Side-chain swaps in a nanobody against FlgN

The target was the flagellar protein FlgN from Pseudomonas: MASEYSLTDVLERLYQNQLALEAAVMERTLWAEQQNALEVGENVRGALHTIGENAGHIKQGLARLGGADLT

The starting nanobody, numbered sequentially rather than by an antibody scheme, was: DVQLVESGGGLVQPGGSLRLSCAASGRSIRVYTMGWFRQAPGKEREFVVAISYDGKTEDAVSLEGRFTISRDNAKNTVYLQINSLRPEDTAVYYCASVLPFTLQNPEDEDEYDYWGQGTLVTVSS

Structure prediction before any mutation:
């Protein structure tokens, strides 16, 4: 468990903020597609794909920081 | 901020059926891909089945279609129906979630962001 205000804690919170923003974007995108705005959905999915690729790397980094900090 | 809690595990006889539940809280699951994984004693955790936000499913071929996932967004809950139970199905079953647009391989546990604590299913011999 990371200490409050540690670098690891801040990075974990930033990653959680990213996940929350992605969820909010997904909600609006699904709404737009229900209104037949399919081009909007395609563009958003393209942008989210790039973020998802980086998310894997970020998650691995956070796991390594948490493991090293805990021992 | 998404919390997942599995329930419905227990002792069952071979050939029986069991339905597991995964109750989510903190955020609606309606935009998430939800998945089930399991870990038998002494083994690595393995993929069982997943369901996307739009209802499309993917299941592990080795499990021969005995595992069916469903979702009820109004109850913020995901279910796993397990049929024709075998002793080899004895494991802790985990529910997990991830945003579908960032997901490249639903069988890869490392891609899932939120996990429950697990529920134990024991199939008697």
């Amino acid at each position: 468990m990371a200490s409050e205000y540690s670098l690891t804690d801040v990075l974990e919170r930033l990653y959680q903020n990213q996940l929350a923003l992605e969820a909010a974007v997904m909600e609006r995108t699904l709404w737009a597609e229900q209104q037949n705005a399919l081009e909007v959905g395609e563009n958003v999915r393209g942008a989210l794909h790039t973020i998802g690729e980086n998310a894997g790397h970020i998650k691995q980094g956070l796991a390594r920081l948490g493991g090293a900090d805990l021992t | 901020d998404v919390q997942l809690v599995e329930s419905g595990g227990g002792l069952v006889q071979p050939g029986g059926s069991l339905r597991l539940s995964c109750a989510a809280s903190g955020r609606s699951i309606r935009v998430y891909t939800m998945g089930w994984f399991r870990q038998a004693p002494g083994k690595e955790r393995e993929f069982v089945v997943a369901i996307s936000y739009d209802g499309k499913t993917e299941d592990a071929v080795s499990l021969e279609g005995r595992f069916t996932i469903s979702r009820d967004n109004a109850k913020n809950t995901v279910y796993l129906q397990i049929n024709s139970l075998r002793p080899e199905d004895t494991a802790v079953y985990y529910c997990a979630s991830v945003l579908p647009f960032t997901l490249q391989n639903p069988e890869d546990e490392d891609e899932y962001d939120y996990w429950g604590q697990g529920t134990l299913v024991t199939v008697s011999s």

All structures and binding changes here were computed predictions, not measurements.

The first design carried Y32F+F101H, in the binder's CDR1 and CDR3. The starting nanobody could not be placed reliably on FlgN, so neither old residue had assignable contacts. Predicted affinity stayed about the same. The placement remained uncertain, and the starting sequence stayed as the parent, the best design so far and the base for the next swap.

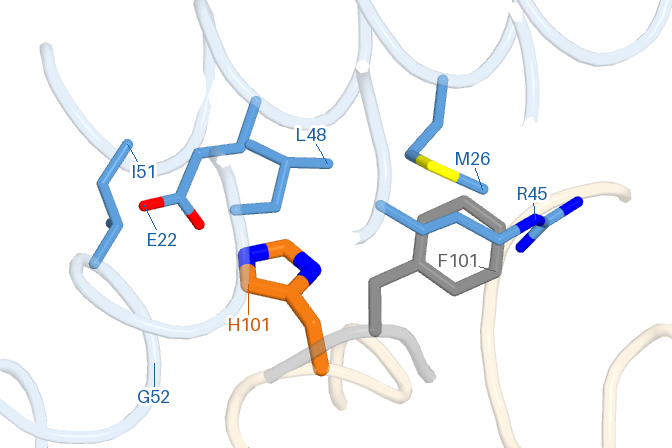
F101H with target E22, M26, R45 and L48; in the close-ups the old side chain is gray, the new one orange and target residues blue. Throughout, dashed lines are the polar contacts of just the one model drawn; some don't hold up in repeat predictions, and the text doesn't count them.

Next came F101W alone, again replacing the CDR3 phenylalanine whose contacts were unknown. Predicted binding rose, and this design became the parent. The complex now had a defined arrangement, with W101 lying against target E22, M26 and L48 and hydrogen bonding to E22. An indole probably suited this spot because it offers both a broad nonpolar face and an NH donor.

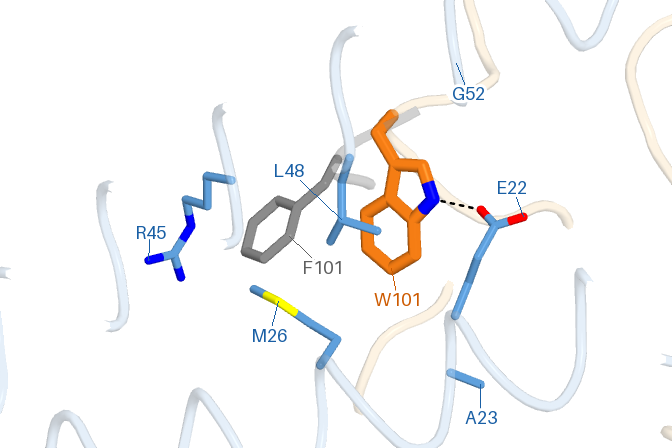
F101W with target E22, M26, R45 and L48.

V31M changed a CDR1 valine that sat against target A23, M26 and E27. The swap was predicted to reduce affinity and was dropped. The binder no longer settled into a reliable position, which suggested that the longer methionine did not fit where a compact valine met the helix.

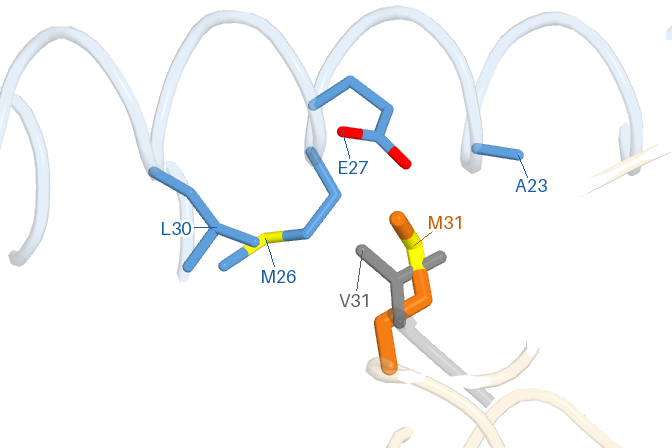
V31M with target A23, M26, E27 and L30.

E111D shortened a CDR3 glutamate that only grazed target K59. Modelled engagement was essentially unchanged, and the parent was kept. D111 made a backbone hydrogen bond with K59, while binder T102 lost its contact with target G52, so a small gain may have offset a small loss.

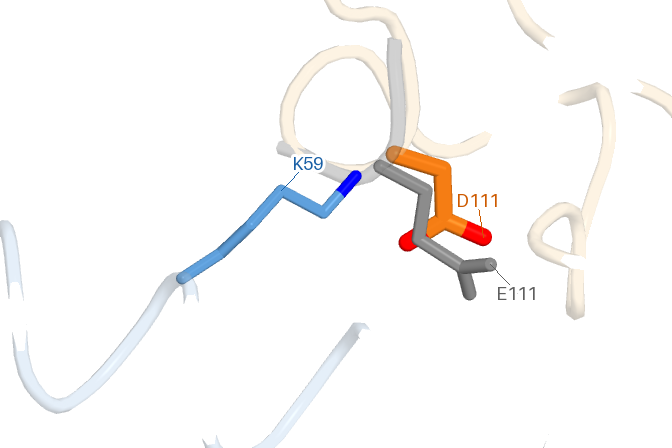
E111D with target K59.

T102D put an acid in place of the CDR3 threonine resting on target G52 and A55. Predicted affinity was maintained, and the swap was not adopted. D102 still touched A55 but brought its negative charge close to target E22. That pairing would ordinarily be unfavorable, and the contacts did not show why it was tolerated.

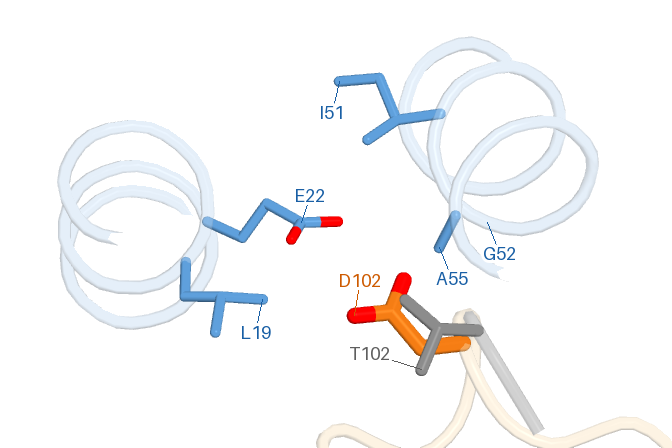
T102D with target E22, G52 and A55.

Y112L replaced a CDR3 tyrosine that had only glancing contact with target K59. Computed binding stayed level, leaving the parent in place. Leucine brushed K59 just as lightly, so the aromatic ring seemed to add little at the interface.

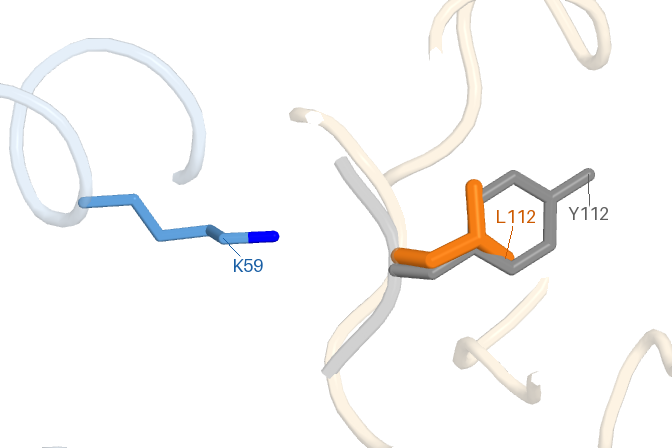
Y112L with target K59.

W101A removed the indole that lay on target E22, M26 and L48 and hydrogen bonded to E22. The prediction classed it as affinity-reducing, and W101 was retained. Alanine reached only L48. Binder D113 gained a hydrogen bond to target Y15, and binder Y114 a contact with target L19, but these apparently could not make up for the lost ring.

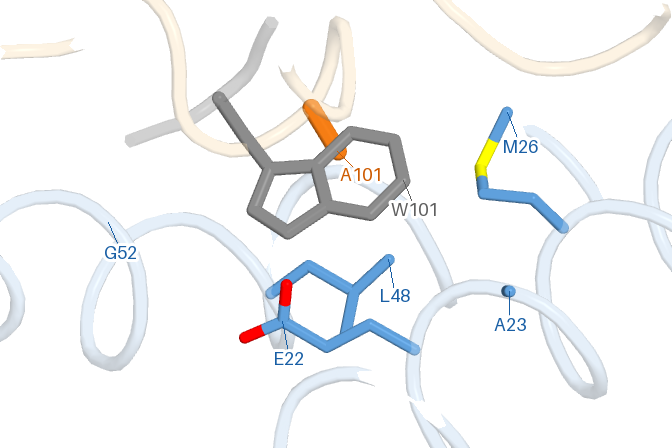
W101A with target E22, M26 and L48.

T102S took a methyl group off the threonine lying against target G52 and A55. Predicted engagement strengthened, and the parent now carried F101W+T102S. Serine made only faint contact with target E22, G52 and A55. It may have let the loop sit more comfortably, but the contacts themselves did not explain the gain.

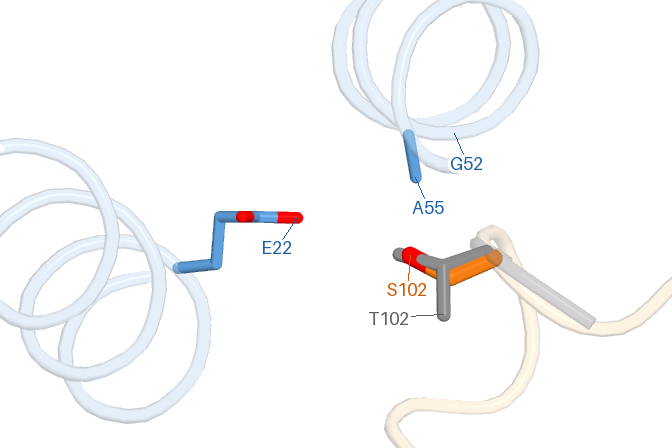
T102S with target E22, G52 and A55.

S102D+Y112N changed two lightly engaged CDR3 residues, the serine near target E22, G52 and A55 and the tyrosine near K59. Predicted affinity decreased sharply, and both swaps were discarded. D102 had no consistent partner, N112 still grazed K59, and binder Y53 picked up target L30. Repulsion from E22 might have displaced the aspartate, but D102 had been tolerated earlier, so N112 or the combination could also have been responsible.

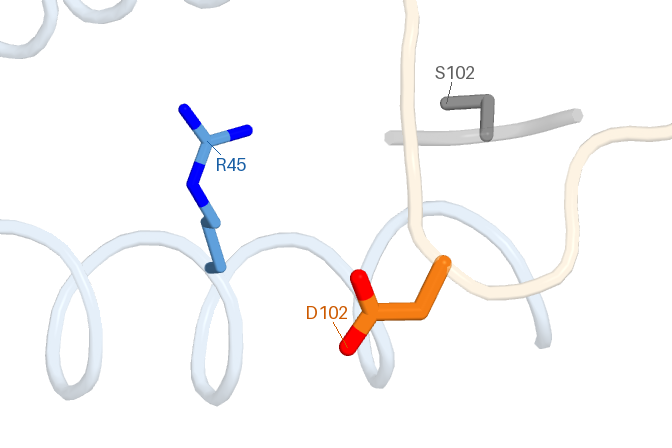
S102D with target R45, the old binder superimposed on the new pose.

L99G stripped away a CDR3 side chain nestled against target L19, E22 and A23. Modelled binding dropped steeply, so the leucine stayed. The variant could not be positioned with any confidence. Glycine probably both emptied a hydrophobic contact and loosened the loop that presented W101.

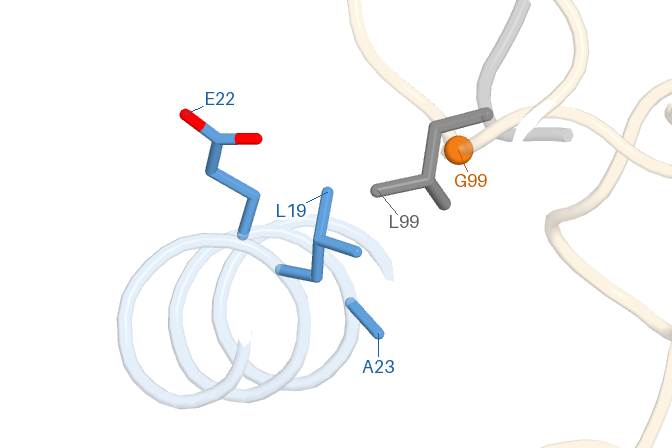
L99G with target L19, E22 and A23.

R30Q+Y32N altered CDR1, where R30 formed a salt bridge with target E27 and lay along E27 and L30, and Y32 covered target A23. The pair was predicted to weaken binding and was not kept. Q30 only skimmed E27 and L30, N32 had no lasting contact, and binder L99 came away from A23. Loss of the salt bridge was a plausible cause, although this design did not separate the swaps.

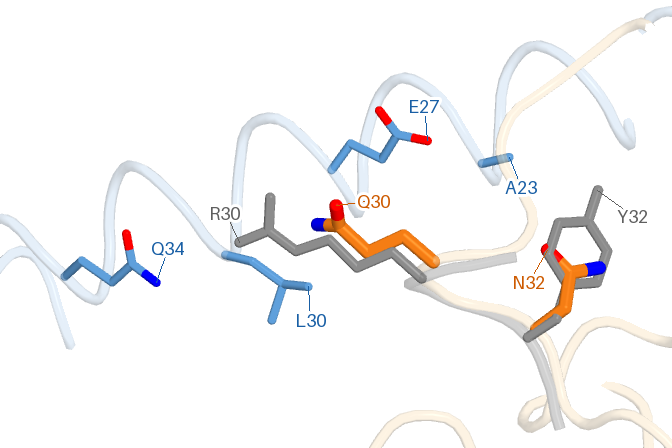
R30Q+Y32N with target A23, E27, L30 and Q34.

W101Y+S102T exchanged the tryptophan on target E22, M26 and L48 and restored threonine where serine grazed E22, G52 and A55. Predicted engagement waned, and the parent stood. Y101 kept M26 and L48 but traded E22 for packing and a hydrogen bond with target R45, while T102 rested on A55. Binder Y53 gained target L30, and binder D110 a backbone hydrogen bond with target K59. Since threonine had already fared worse than serine, the loss could not be pinned on the tyrosine.

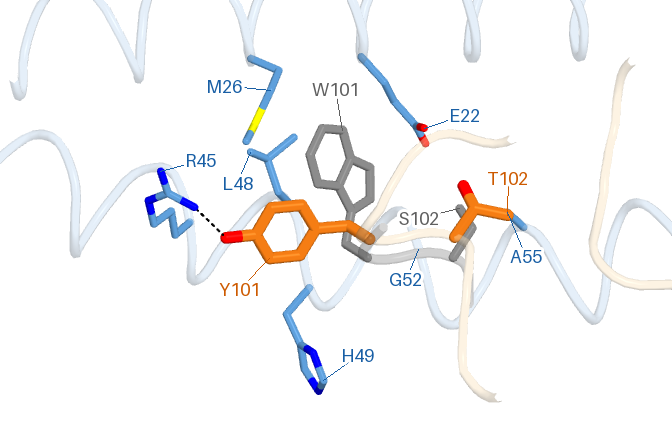
W101Y+S102T with target E22, M26, R45, L48 and A55.

R30K+W101F made conservative changes to the arginine paired with target E27 and the tryptophan bonded to target E22. Computed affinity fell a long way, and neither swap was carried forward. No dependable binding arrangement remained. Phenylalanine lacks the indole NH and had also been present in the unplaced starting design, which made it a suspect, but lysine may have contributed.

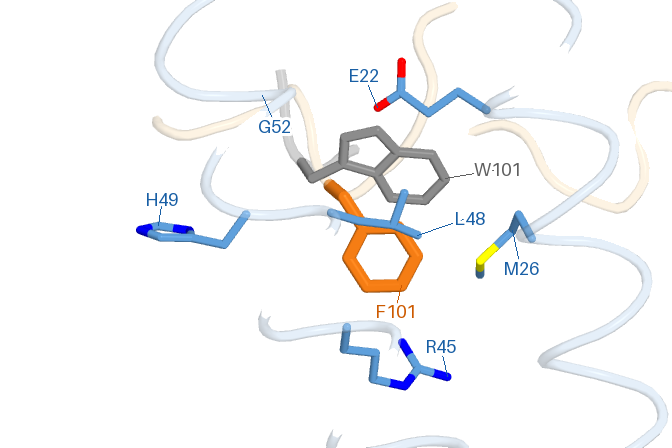
W101F with target E22, M26, R45 and L48.

S52T+S102H changed a CDR2 serine with no consistent target contact and the CDR3 serine that skimmed target E22, G52 and A55. Predicted binding rose, and both swaps entered the parent. H102 fitted against target Y15, E22, G52 and A55 and hydrogen bonded to E22, while binder Y53 gained target L30. Binder T52 still had no steady partner. Histidine seemed the likelier contributor, filling space between helices with a polar ring, though an indirect effect of T52 could not be excluded.

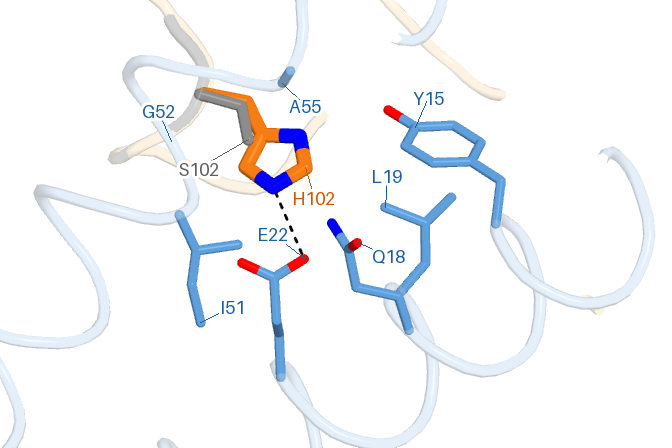
S102H with target Y15, E22, G52 and A55.

W101A was then tried in this parent, where the indole still met target E22, M26 and L48. It was again predicted to lower affinity and was dropped. A101 touched only L48, although binder V31 gained target L30 and binder H102 a hydrogen bond to target Y15. The neighboring histidine evidently could not stand in for tryptophan.

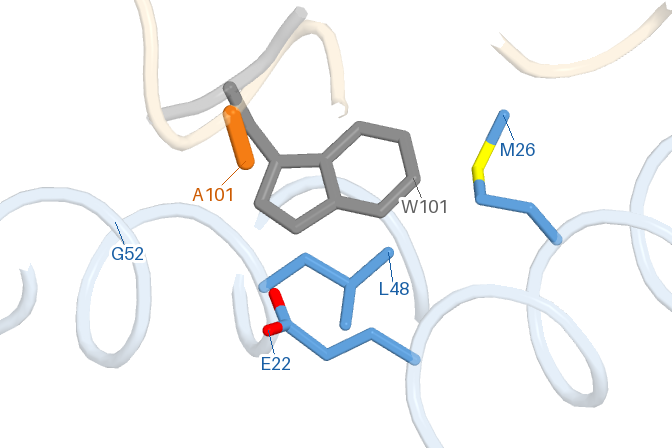
W101A with target E22, M26, L48 and G52.

D110E lengthened a CDR3 aspartate that made a backbone hydrogen bond with target K59. Modelled engagement held steady, and the parent was unchanged. E110 merely brushed K59, suggesting that this particular bond counted for little.

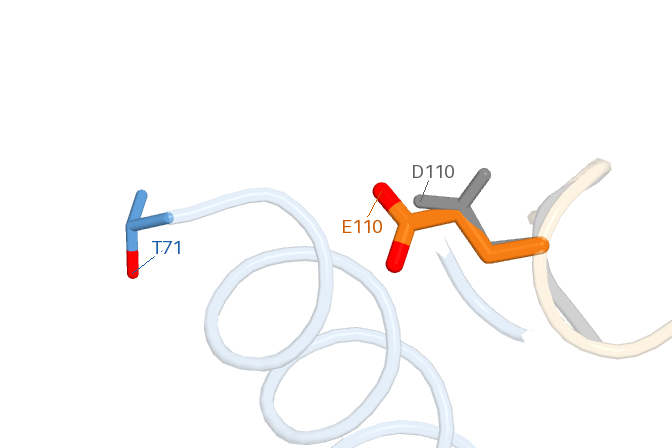
D110E with target T71.

S28L+Y53P replaced a CDR1 serine that grazed target E27 and a CDR2 tyrosine that lay on target M26 and L30 and hydrogen bonded to R45. Predicted affinity was about the same, and the pair was not adopted. L28 remained marginal, and P53 made no stable contact. The tyrosine therefore looked more dispensable than its contacts implied, unless leucine compensated in some unseen way.

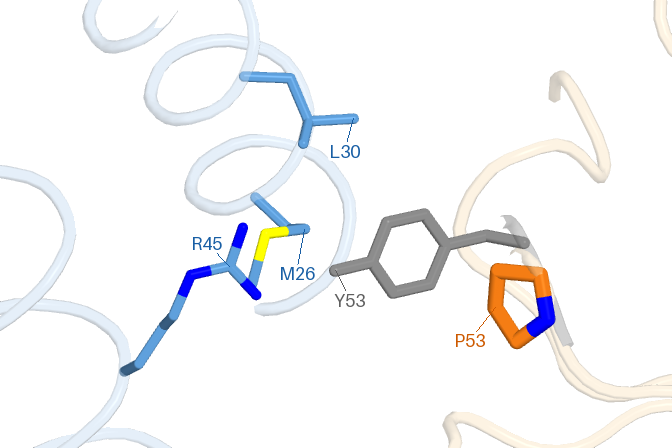
Y53P with target M26, L30 and R45.

Y32D put an acid in place of the CDR1 tyrosine on target A23. Computed binding stayed level, and the parent was kept. D32 lost steady contact with the target, binder R27 picked up A23, and binder R30 left target L30. This tolerance suggested that R30Q had been the more costly half of R30Q+Y32N, although both the replacement and the parent differed.

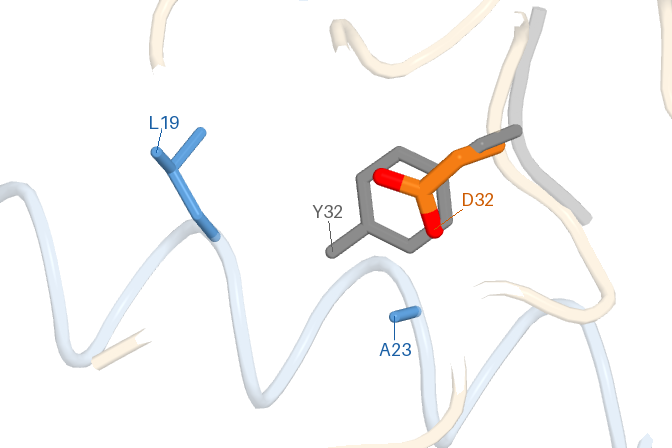
Y32D with target L19 and A23.

The best design overall carried S52T+F101W+S102H along the path taken, or S52T+F101W+T102H relative to the start. It was predicted to bind far better than the starting nanobody, with moderate confidence in its interface.

Its sequence was: DVQLVESGGGLVQPGGSLRLSCAASGRSIRVYTMGWFRQAPGKEREFVVAITYDGKTEDAVSLEGRFTISRDNAKNTVYLQINSLRPEDTAVYYCASVLPWHLQNPEDEDEYDYWGQGTLVTVSS

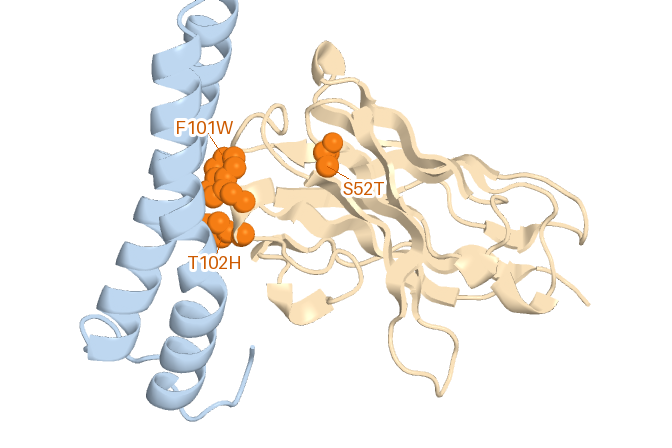
The final complex, with FlgN pale blue, the binder pale orange and side chains that differ from the start as orange spheres.

Taken together, the predictions favored a binder that laid CDR3 across the FlgN helices around target E22. They preferred tryptophan at binder position 101, covering target M26 and L48 while hydrogen bonding to E22, and leucine at 99, against target L19 and A23. At 102, serine did better than threonine, and histidine, tested only alongside S52T, did best, giving E22 another polar partner. In CDR1 they favored a compact valine at 31 and probably arginine at 30, opposite target E27. Binder D113 and Y114 extended the modelled interface over target Y15, Q16, L19 and K59, but were never varied.

The predictions argued against cutting back binder positions 99 or 101, or lengthening 31 to methionine. Smaller aromatics at 101 and replacements for R30 also fared poorly, though only in combination with other swaps, and an acid at 102 was at best neutral. Binder positions 28, 32, 53, 110, 111 and 112 each accepted at least one swap with little predicted change, so they appeared to offer more latitude, but none yielded a gain.